Researcher: The target is a DUF4406 domain-containing protein from a marine sediment metagenome: MNQEWNNEVNSTFSLVTPPSLFFPTSGPKIFLAGSINMGEAPDWQAEIIKYIKETWTNCDVTVYNPRRAEIFTPEMEEEQVAWEACMLQNSDFILMHLAAGGGLSPISLLELGLYMKNEKLYLSIEEDYSRKYVTSIHYALSGANIITESANDSVECMRLSWSRSKRNR

The starting design is a 67-residue minibinder: MTIRQRFFEETQPEQVAAFREALAEFRRIVREEGVSVAEGRRRLNETFARLMEEVQREYGERYDALQ

Predicted structure:
């Protein structure tokens, strides 16, 4: 039963994948949006998950990773979209990462358009992403945060924002 | 095994089932009762919000009970 769920849950870190609804009461919740390209994009999610595990050590962080290796049926695709919409709405931070080698990533660009004005979205675009220039212009005109060139840099911006929020509360 | 891991393992099947039932209900009201997609999605989002609040509350209660 659990073989369709690639979750990791321990005392200070949780990795949650569709269709799981684990949503703890405290700590930051980060959604990993961005390039998947049917599994052919580089697995930048695995890299940023490792980075978060190593650097967000003073809080109980939860990461939502929509990336699955499974073949999608229409029913699974509907479930995936619904799960993503729910987690995007309720996460504290959204990492939108547009990876080189991830193709155009049209669904990621759709999600960027839906969330770019929200202060919780942080955009990183790798230098060799095919539509970097045009996407950067759209985000510069309407986006809430600065653009970075790496997922790590965007996650660091989130971490600093979270730390500032804790001090001011 | 931590409280976080135990809670996840013990409640995950019911939470996934509730999520999938909400989706099935969305399909039913749109396909069979003629509810618009927009209204169906609004109701679905309300159900998801309730499910997530319930999960958060149950987790907090188990955490507090172990303090």
């Amino acid at each position: 039963m659990n073989q369709e769920w690639n979750n990791e849950v321990n005392s200070t870190f949780s990795l949650v994948t569709p269709p799981s609804l684990f949503f703890p009461t405290s700590g930051p919740k980060i959604f990993l949006a961005g390039s998947i390209n049917m599994g052919e994009a580089p697995d930048w999610q695995a890299e940023i998950i490792k980075y978060i595990k190593e650097t967000w050590t003073n809080c109980d962080v939860t990461v939502y990773n929509p990336r699955r290796a499974e073949i999608f049926t229409p029913e699974m695709e509907e479930e995936q979209v619904a799960w993503e919409a729910c987690m995007l709405q309720n996460s504290d931070f959204i990492l939108m990462h547009l990876a080189a080698g991830g193709g155009l990533s049209p669904i990621s660009l759709l999600e960027l358009g839906l969330y770019m004005k929200n202060e919780k979205l942080y955009l990183s675009i790798e230098e060799d992403y095919s539509r970097k220039y045009v996407t950067s212009i759209h985000y510069a005109l309407s986006g809430a945060n600065i653009i970075t060139e790496s997922a790590n840099d965007s996650v660091e911006c989130m971490r600093l924002s979270w730390s500032r929020s804790k001090r001011n509360r | 095994m931590t409280i976080r891991q135990r809670f996840f393992e013990e409640t995950q099947p019911e939470q996934v089932a509730a999520f999938r039932e909400a989706l099935a209900e969305f399909r039913r009201i749109v396909r069979e009762e003629g509810v618009s997609v927009a209204e169906g999605r609004r109701r679905l989002n309300e159900t998801f919000a309730r499910l997530m609040e319930e999960v958060q509350r149950e987790y907090g209660e188990r955490y507090d009970a172990l303090q």

Where is the site?

Modeller: It spans the target's helical residues from E78 to N90 and neighbouring loops, including N7 to S11 and P19 to S26. None of these binders has been made or assayed; all structures and outcomes are computed.

Researcher: Were the binder to carry R4->L + F19->M + M52->L, how would it fare?

Modeller: Likely worse than the start, which remains our baseline. Positions 4 and 19 lie in the binder's first helix, and 52 in its second. Neither design has a reliable placement on the target, so contacts cannot say why.

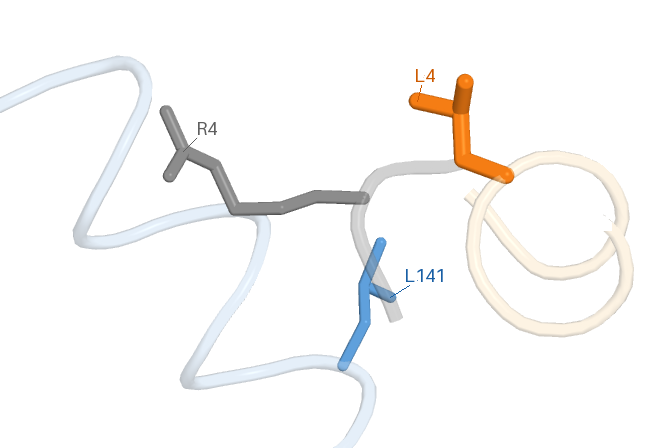
R4->L near target L141, with the old binder laid onto the new pose, the old side chain gray, the new one orange and target residues blue. Here and below, any dashes link polar atoms that lie close in one sampled model; the discussion ignores those that don't recur across predictions.

Researcher: Weaker or stronger with F19->W?

Modeller: Weaker, by prediction. The aromatic ring grows, but the binding mode stays uncertain.

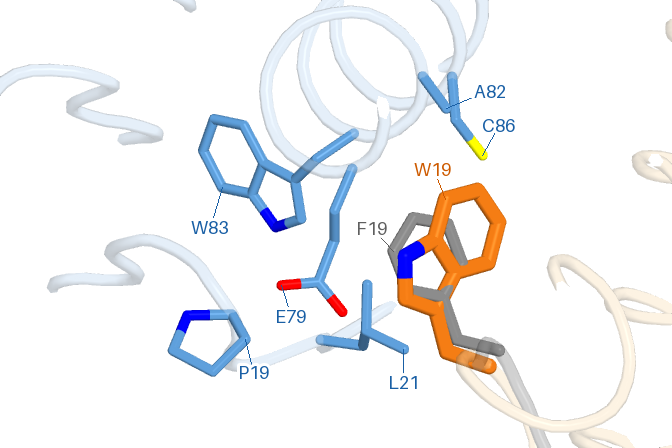
F19->W among target L21, E79, A82 and W83.

Researcher: Would Q5->R + F19->K + R20->M be a step backward?

Modeller: Yes, predicted binding worsens. Charges shift along the first helix, again with no trustworthy contacts to interpret.

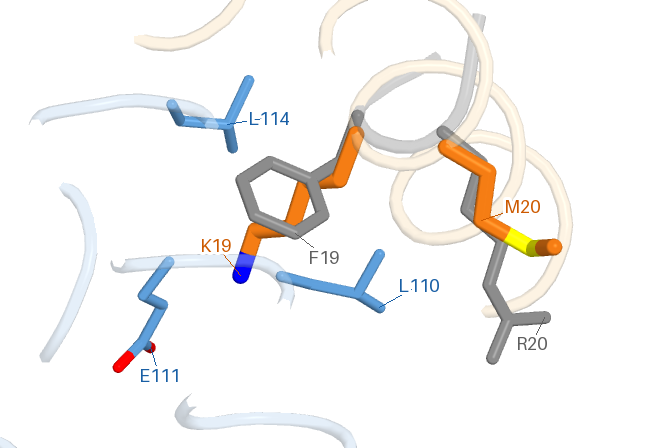
F19->K + R20->M near target L110, E111 and L114, with the old binder laid onto the new pose.

Researcher: Would F48->D make the binder better?

Modeller: Probably not; it looks worse. Aspartate forms helices poorly and might unsettle the second helix, though there is no clear interface to inspect.

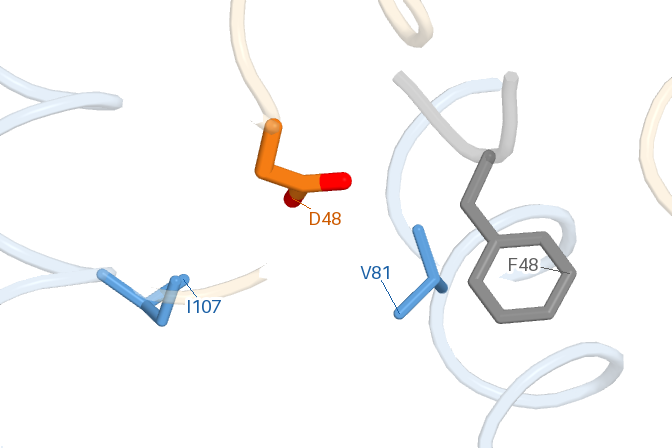
F48->D near target V81 and I107, with the old binder laid onto the new pose.

Researcher: How would a candidate carrying M52->K fare?

Modeller: Likely better, and it becomes the baseline. The binder now has a definite placement, with K52 resting against target F23 and hydrogen-bonding to target N90. Lysine plausibly suits this spot because its hydrocarbon stem can cover a ring while its amine reaches a polar partner.

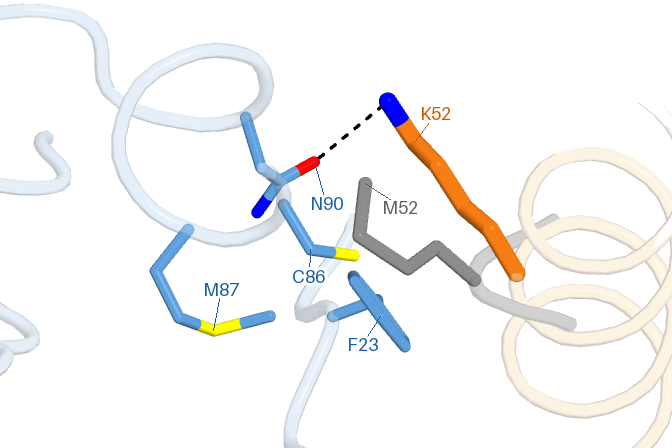
M52->K beside target F23, C86, M87 and N90.

Researcher: Weaker or stronger with R4->L + P13->W?

Modeller: Much weaker in the prediction, with the placement lost. Binder R4 lies against target V9 and F22 and hydrogen-bonds to S14 and T62, bonds a leucine side chain cannot make. Binder P13 has no lasting contact, but replacing it could alter the helix's shape, so either mutation may be responsible.

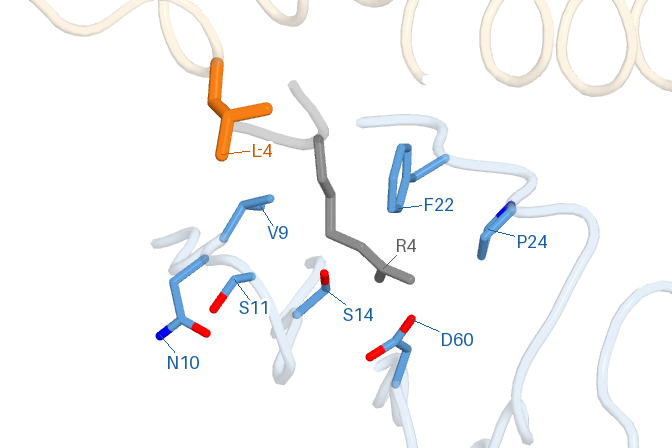
R4->L near target V9, S14 and F22, with the variant laid onto the earlier pose.

Researcher: Would L23->M be a step backward?

Modeller: No, the prediction is more like standing still, so L23 stays. In the first helix, it touches target E79 and A82; methionine also reaches E78, without evident benefit.

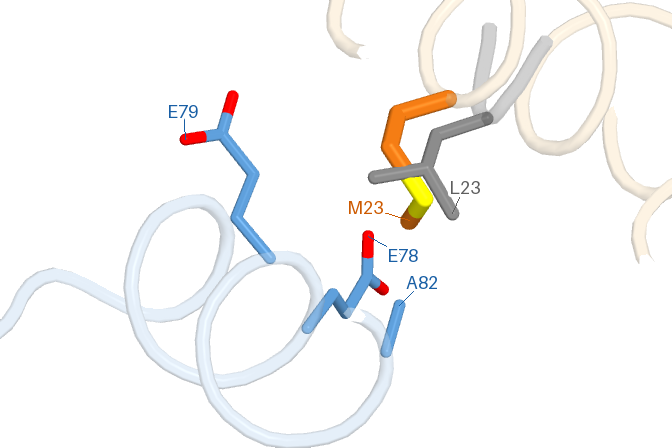
L23->M beside target E78, E79 and A82.

Researcher: Would Q12->I + R20->Y improve it?

Modeller: Probably not; it looks far worse, with no settled pose. Binder Q12 hydrogen-bonds to target S20 and the L21 backbone, while binder R20 forms a salt bridge with target E79. The replacements cannot reproduce those interactions, though their separate costs are unknown.

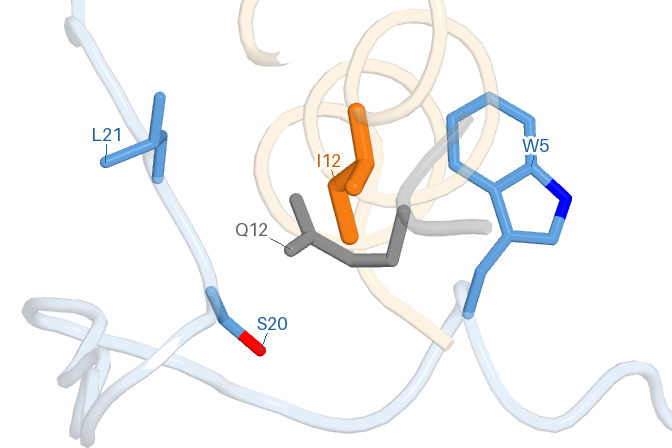
Q12->I near target W5, S20 and L21.

Researcher: How would F8->H + R27->Y + F48->P compare with the baseline?

Modeller: Likely far worse, and the placement becomes uncertain. Binder F8 nestles among target N7, V9, S20 and F22, binder R27 pairs with target E78, and binder F48 grazes target A82. A more polar ring, a lost charge and a helix-breaking proline could each contribute.

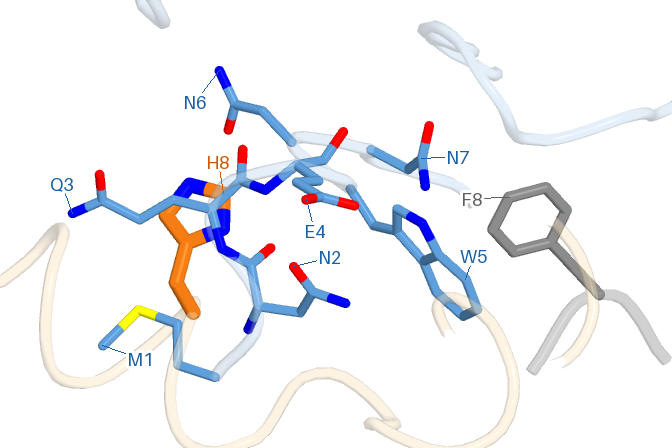
F8->H near target residues M1 to N7, with the variant laid onto the earlier pose.

Researcher: Weaker or stronger with L23->A?

Modeller: Predicted weaker, without a dependable pose. Alanine may be too short to cover target E79 and A82 as leucine and methionine do.

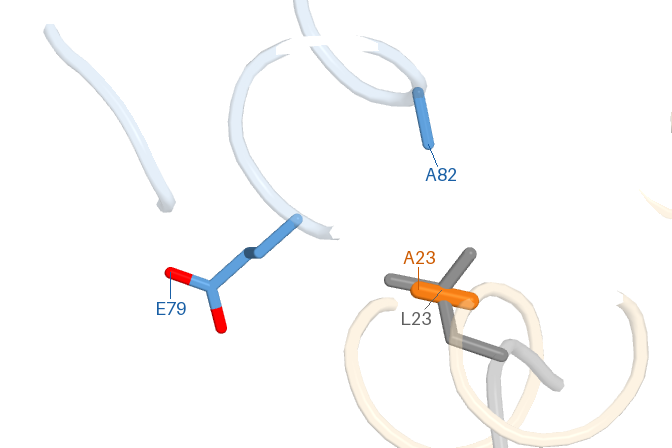
L23->A beside target E79 and A82.

Researcher: Would K52->W set the binder back?

Modeller: Yes, modelled binding worsens and the placement is unclear. Tryptophan, like the original methionine, is largely hydrophobic, which suggests that the spot between target F23 and N90 prefers a flexible chain with a charged tip.

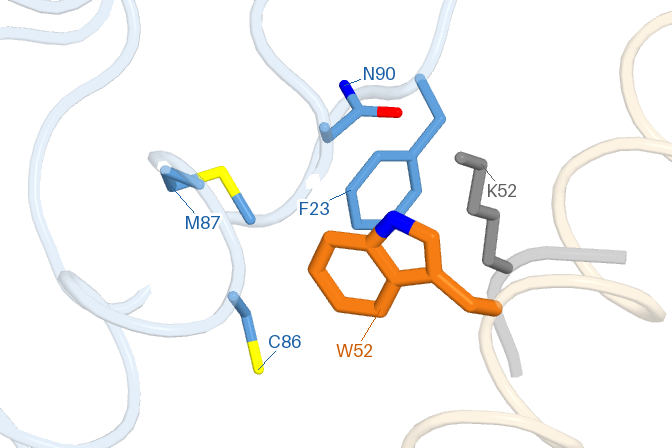
K52->W beside target F23 and N90.

Researcher: Would F19->T make it better?

Modeller: Probably not; it looks much worse and has no reliable pose. Binder F19 sits against target L21, A82 and W83, a hydrophobic patch that small, polar threonine presumably cannot fill.

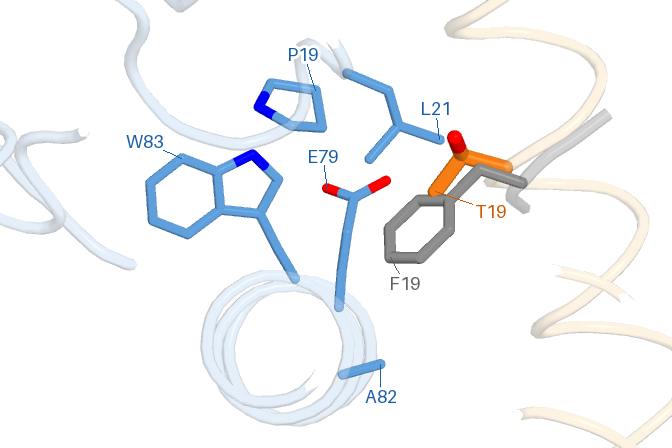
F19->T among target L21, A82 and W83.

Researcher: Were it to carry A18->L + R27->L + N45->D, how would it fare?

Modeller: Likely far better, and all three mutations enter the baseline. Binder L27 still touches target E78 but gives up the salt bridge. Binder position 18 has no steady contact either way, and D45, in the second helix, now brushes target Q89. Elsewhere, binder Q5 gains a hydrogen bond to the target's N7 backbone, and binder Q15 and F48 meet target L21 and A85 respectively, while binder T2 and R4 lose some contacts. The interface seems to resettle, and no single mutation can take the credit.

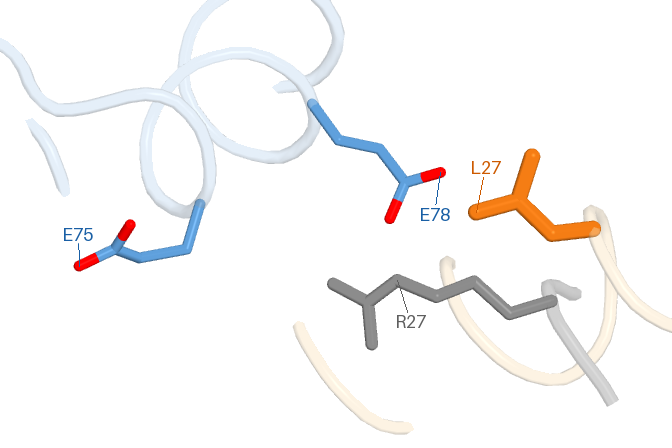
R27->L beside target E75 and E78.

Researcher: Weaker or stronger with F19->W + L23->M?

Modeller: Far weaker, as computed. Binder W19 keeps target L21, A82 and W83 and trades E79 for C86. Binder M23 touches target A82 as leucine does, while binder F48 loses it. These modest shifts hardly explain so large a drop.

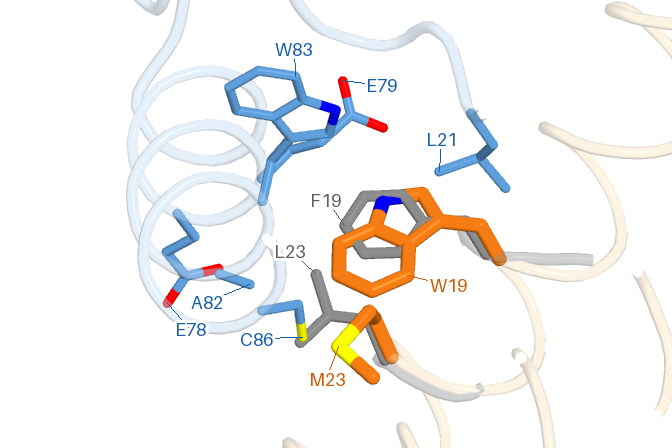
F19->W + L23->M among target L21, A82, W83 and C86.

Researcher: Would L23->M alone be a step backward on this baseline?

Modeller: Yes, expected binding worsens, although methionine adds target E79 to leucine's contact with A82. The contacts offer no reason, but a mutation that is neutral in one background can evidently cost something in another.

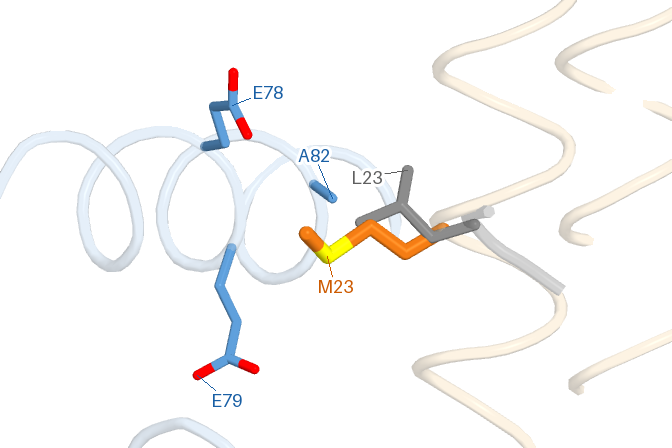
L23->M near target E78, E79 and A82.

Researcher: Would I3->E + F19->W make the binder better?

Modeller: Probably, yes, and both are carried forward. Binder W19 retains phenylalanine's target partners L21, E79, A82 and W83, adds C86 and hydrogen-bonds to E79, as its ring NH allows. Binder F26, L51 and Q56 gain target A82, F23 and T25 respectively, while binder V16 and L23 lose contacts. Position 3, in the first helix, has no stable target partner before or after. Since earlier candidates with W19 fare worse, any benefit from it seems to depend on the surrounding sequence.

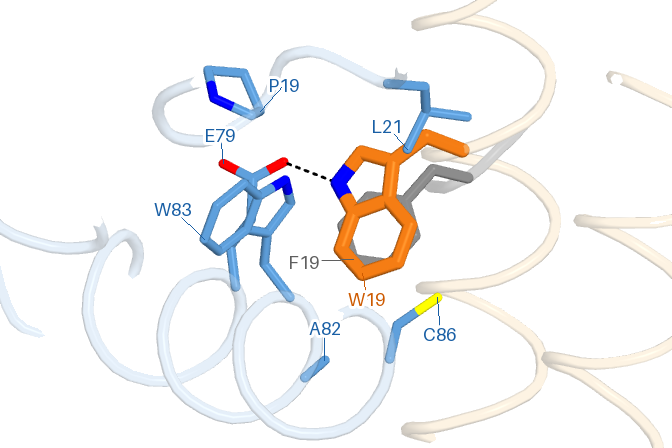
F19->W among target L21, E79, W83 and C86.

Researcher: How would a candidate with F8->L + Q15->Y + L51->K fare?

Modeller: Likely far worse, with no clear placement. In the baseline, binder F8 covers target N7, V9 and F22, binder Q15 meets target L21, and binder L51 lies on target L21 and F23. Removing the ring, crowding that leucine or putting a charge against hydrophobic residues might each hurt.

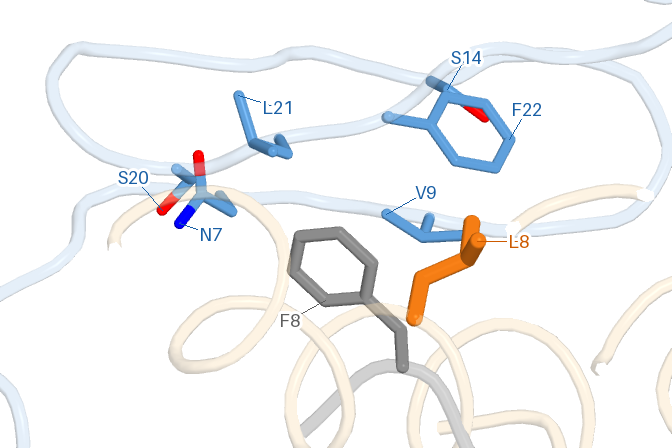
F8->L near target N7, V9 and F22, with the variant laid onto the earlier pose.

Researcher: Weaker or stronger with G40->A + V55->A + Y63->F?

Modeller: Predicted stronger, so these second-helix mutations join the baseline. Binder A55 keeps target F23 and adds L21, perhaps because a smaller side chain allows a closer approach. Binder F63 loses tyrosine's hydrogen bond to the target's N10 backbone but adds P24 to V9 and F22. Binder A40, like the glycine, has no steady contact but may stabilize the helix. Elsewhere, binder R4, L18 and W19 gain target S11, L21 and P19 respectively, while binder Q12 and L51 lose some packing and K52 loses its bond to target N90's side chain. The individual contributions cannot be separated.

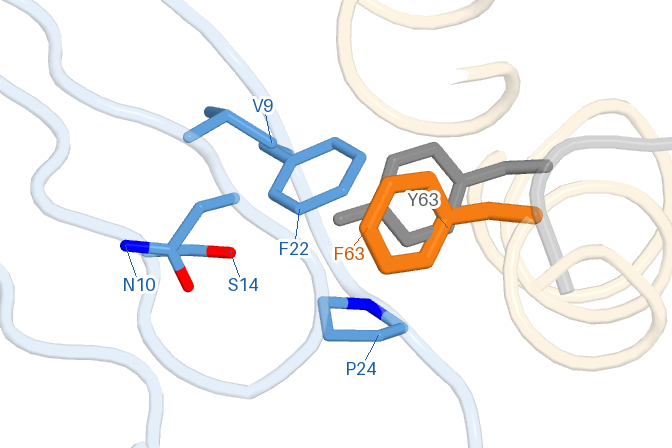
Y63->F beside target V9, N10, F22 and P24.

Researcher: Which design is best overall?

Modeller: That candidate, predicted to bind far better than the start, with a well-defined interface: MTERQRFFEETQPEQVALWREALAEFLRIVREEGVSVAEARRRLDETFARLKEEAQREYGERFDALQ

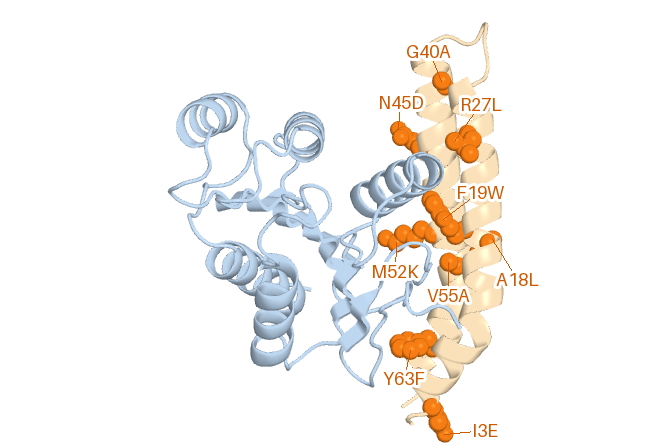
The whole final complex, with the target pale blue, the binder pale orange and side chains that differ from the start as orange spheres.

Researcher: What does this target want from a binder?

Modeller: The predictions favor aromatic residues over its hydrophobic patches: binder F8 and F63 at target V9 and F22, and a large ring at binder position 19 against target L21, A82 and W83, with tryptophan suiting only some backgrounds. Around target L21 and F23, the best design places L18, L51, a small A55 and K52, which also hydrogen-bonds to the target's N90 backbone.

Polar partners surround that core. Binder Q12 bonds to target S20 and L21, and binder Q56 and D64 to the target's P24 to S26 loop. Binder R4, R20 and R31 pair with target D60, E79 and E78 respectively, though no candidate tests these polar positions singly.

The predictions argue against small side chains at binder positions 19 and 23, methionine in place of L23, tryptophan at 52, and combinations that strip away F8 or the polar contacts of R4, Q12 and R20.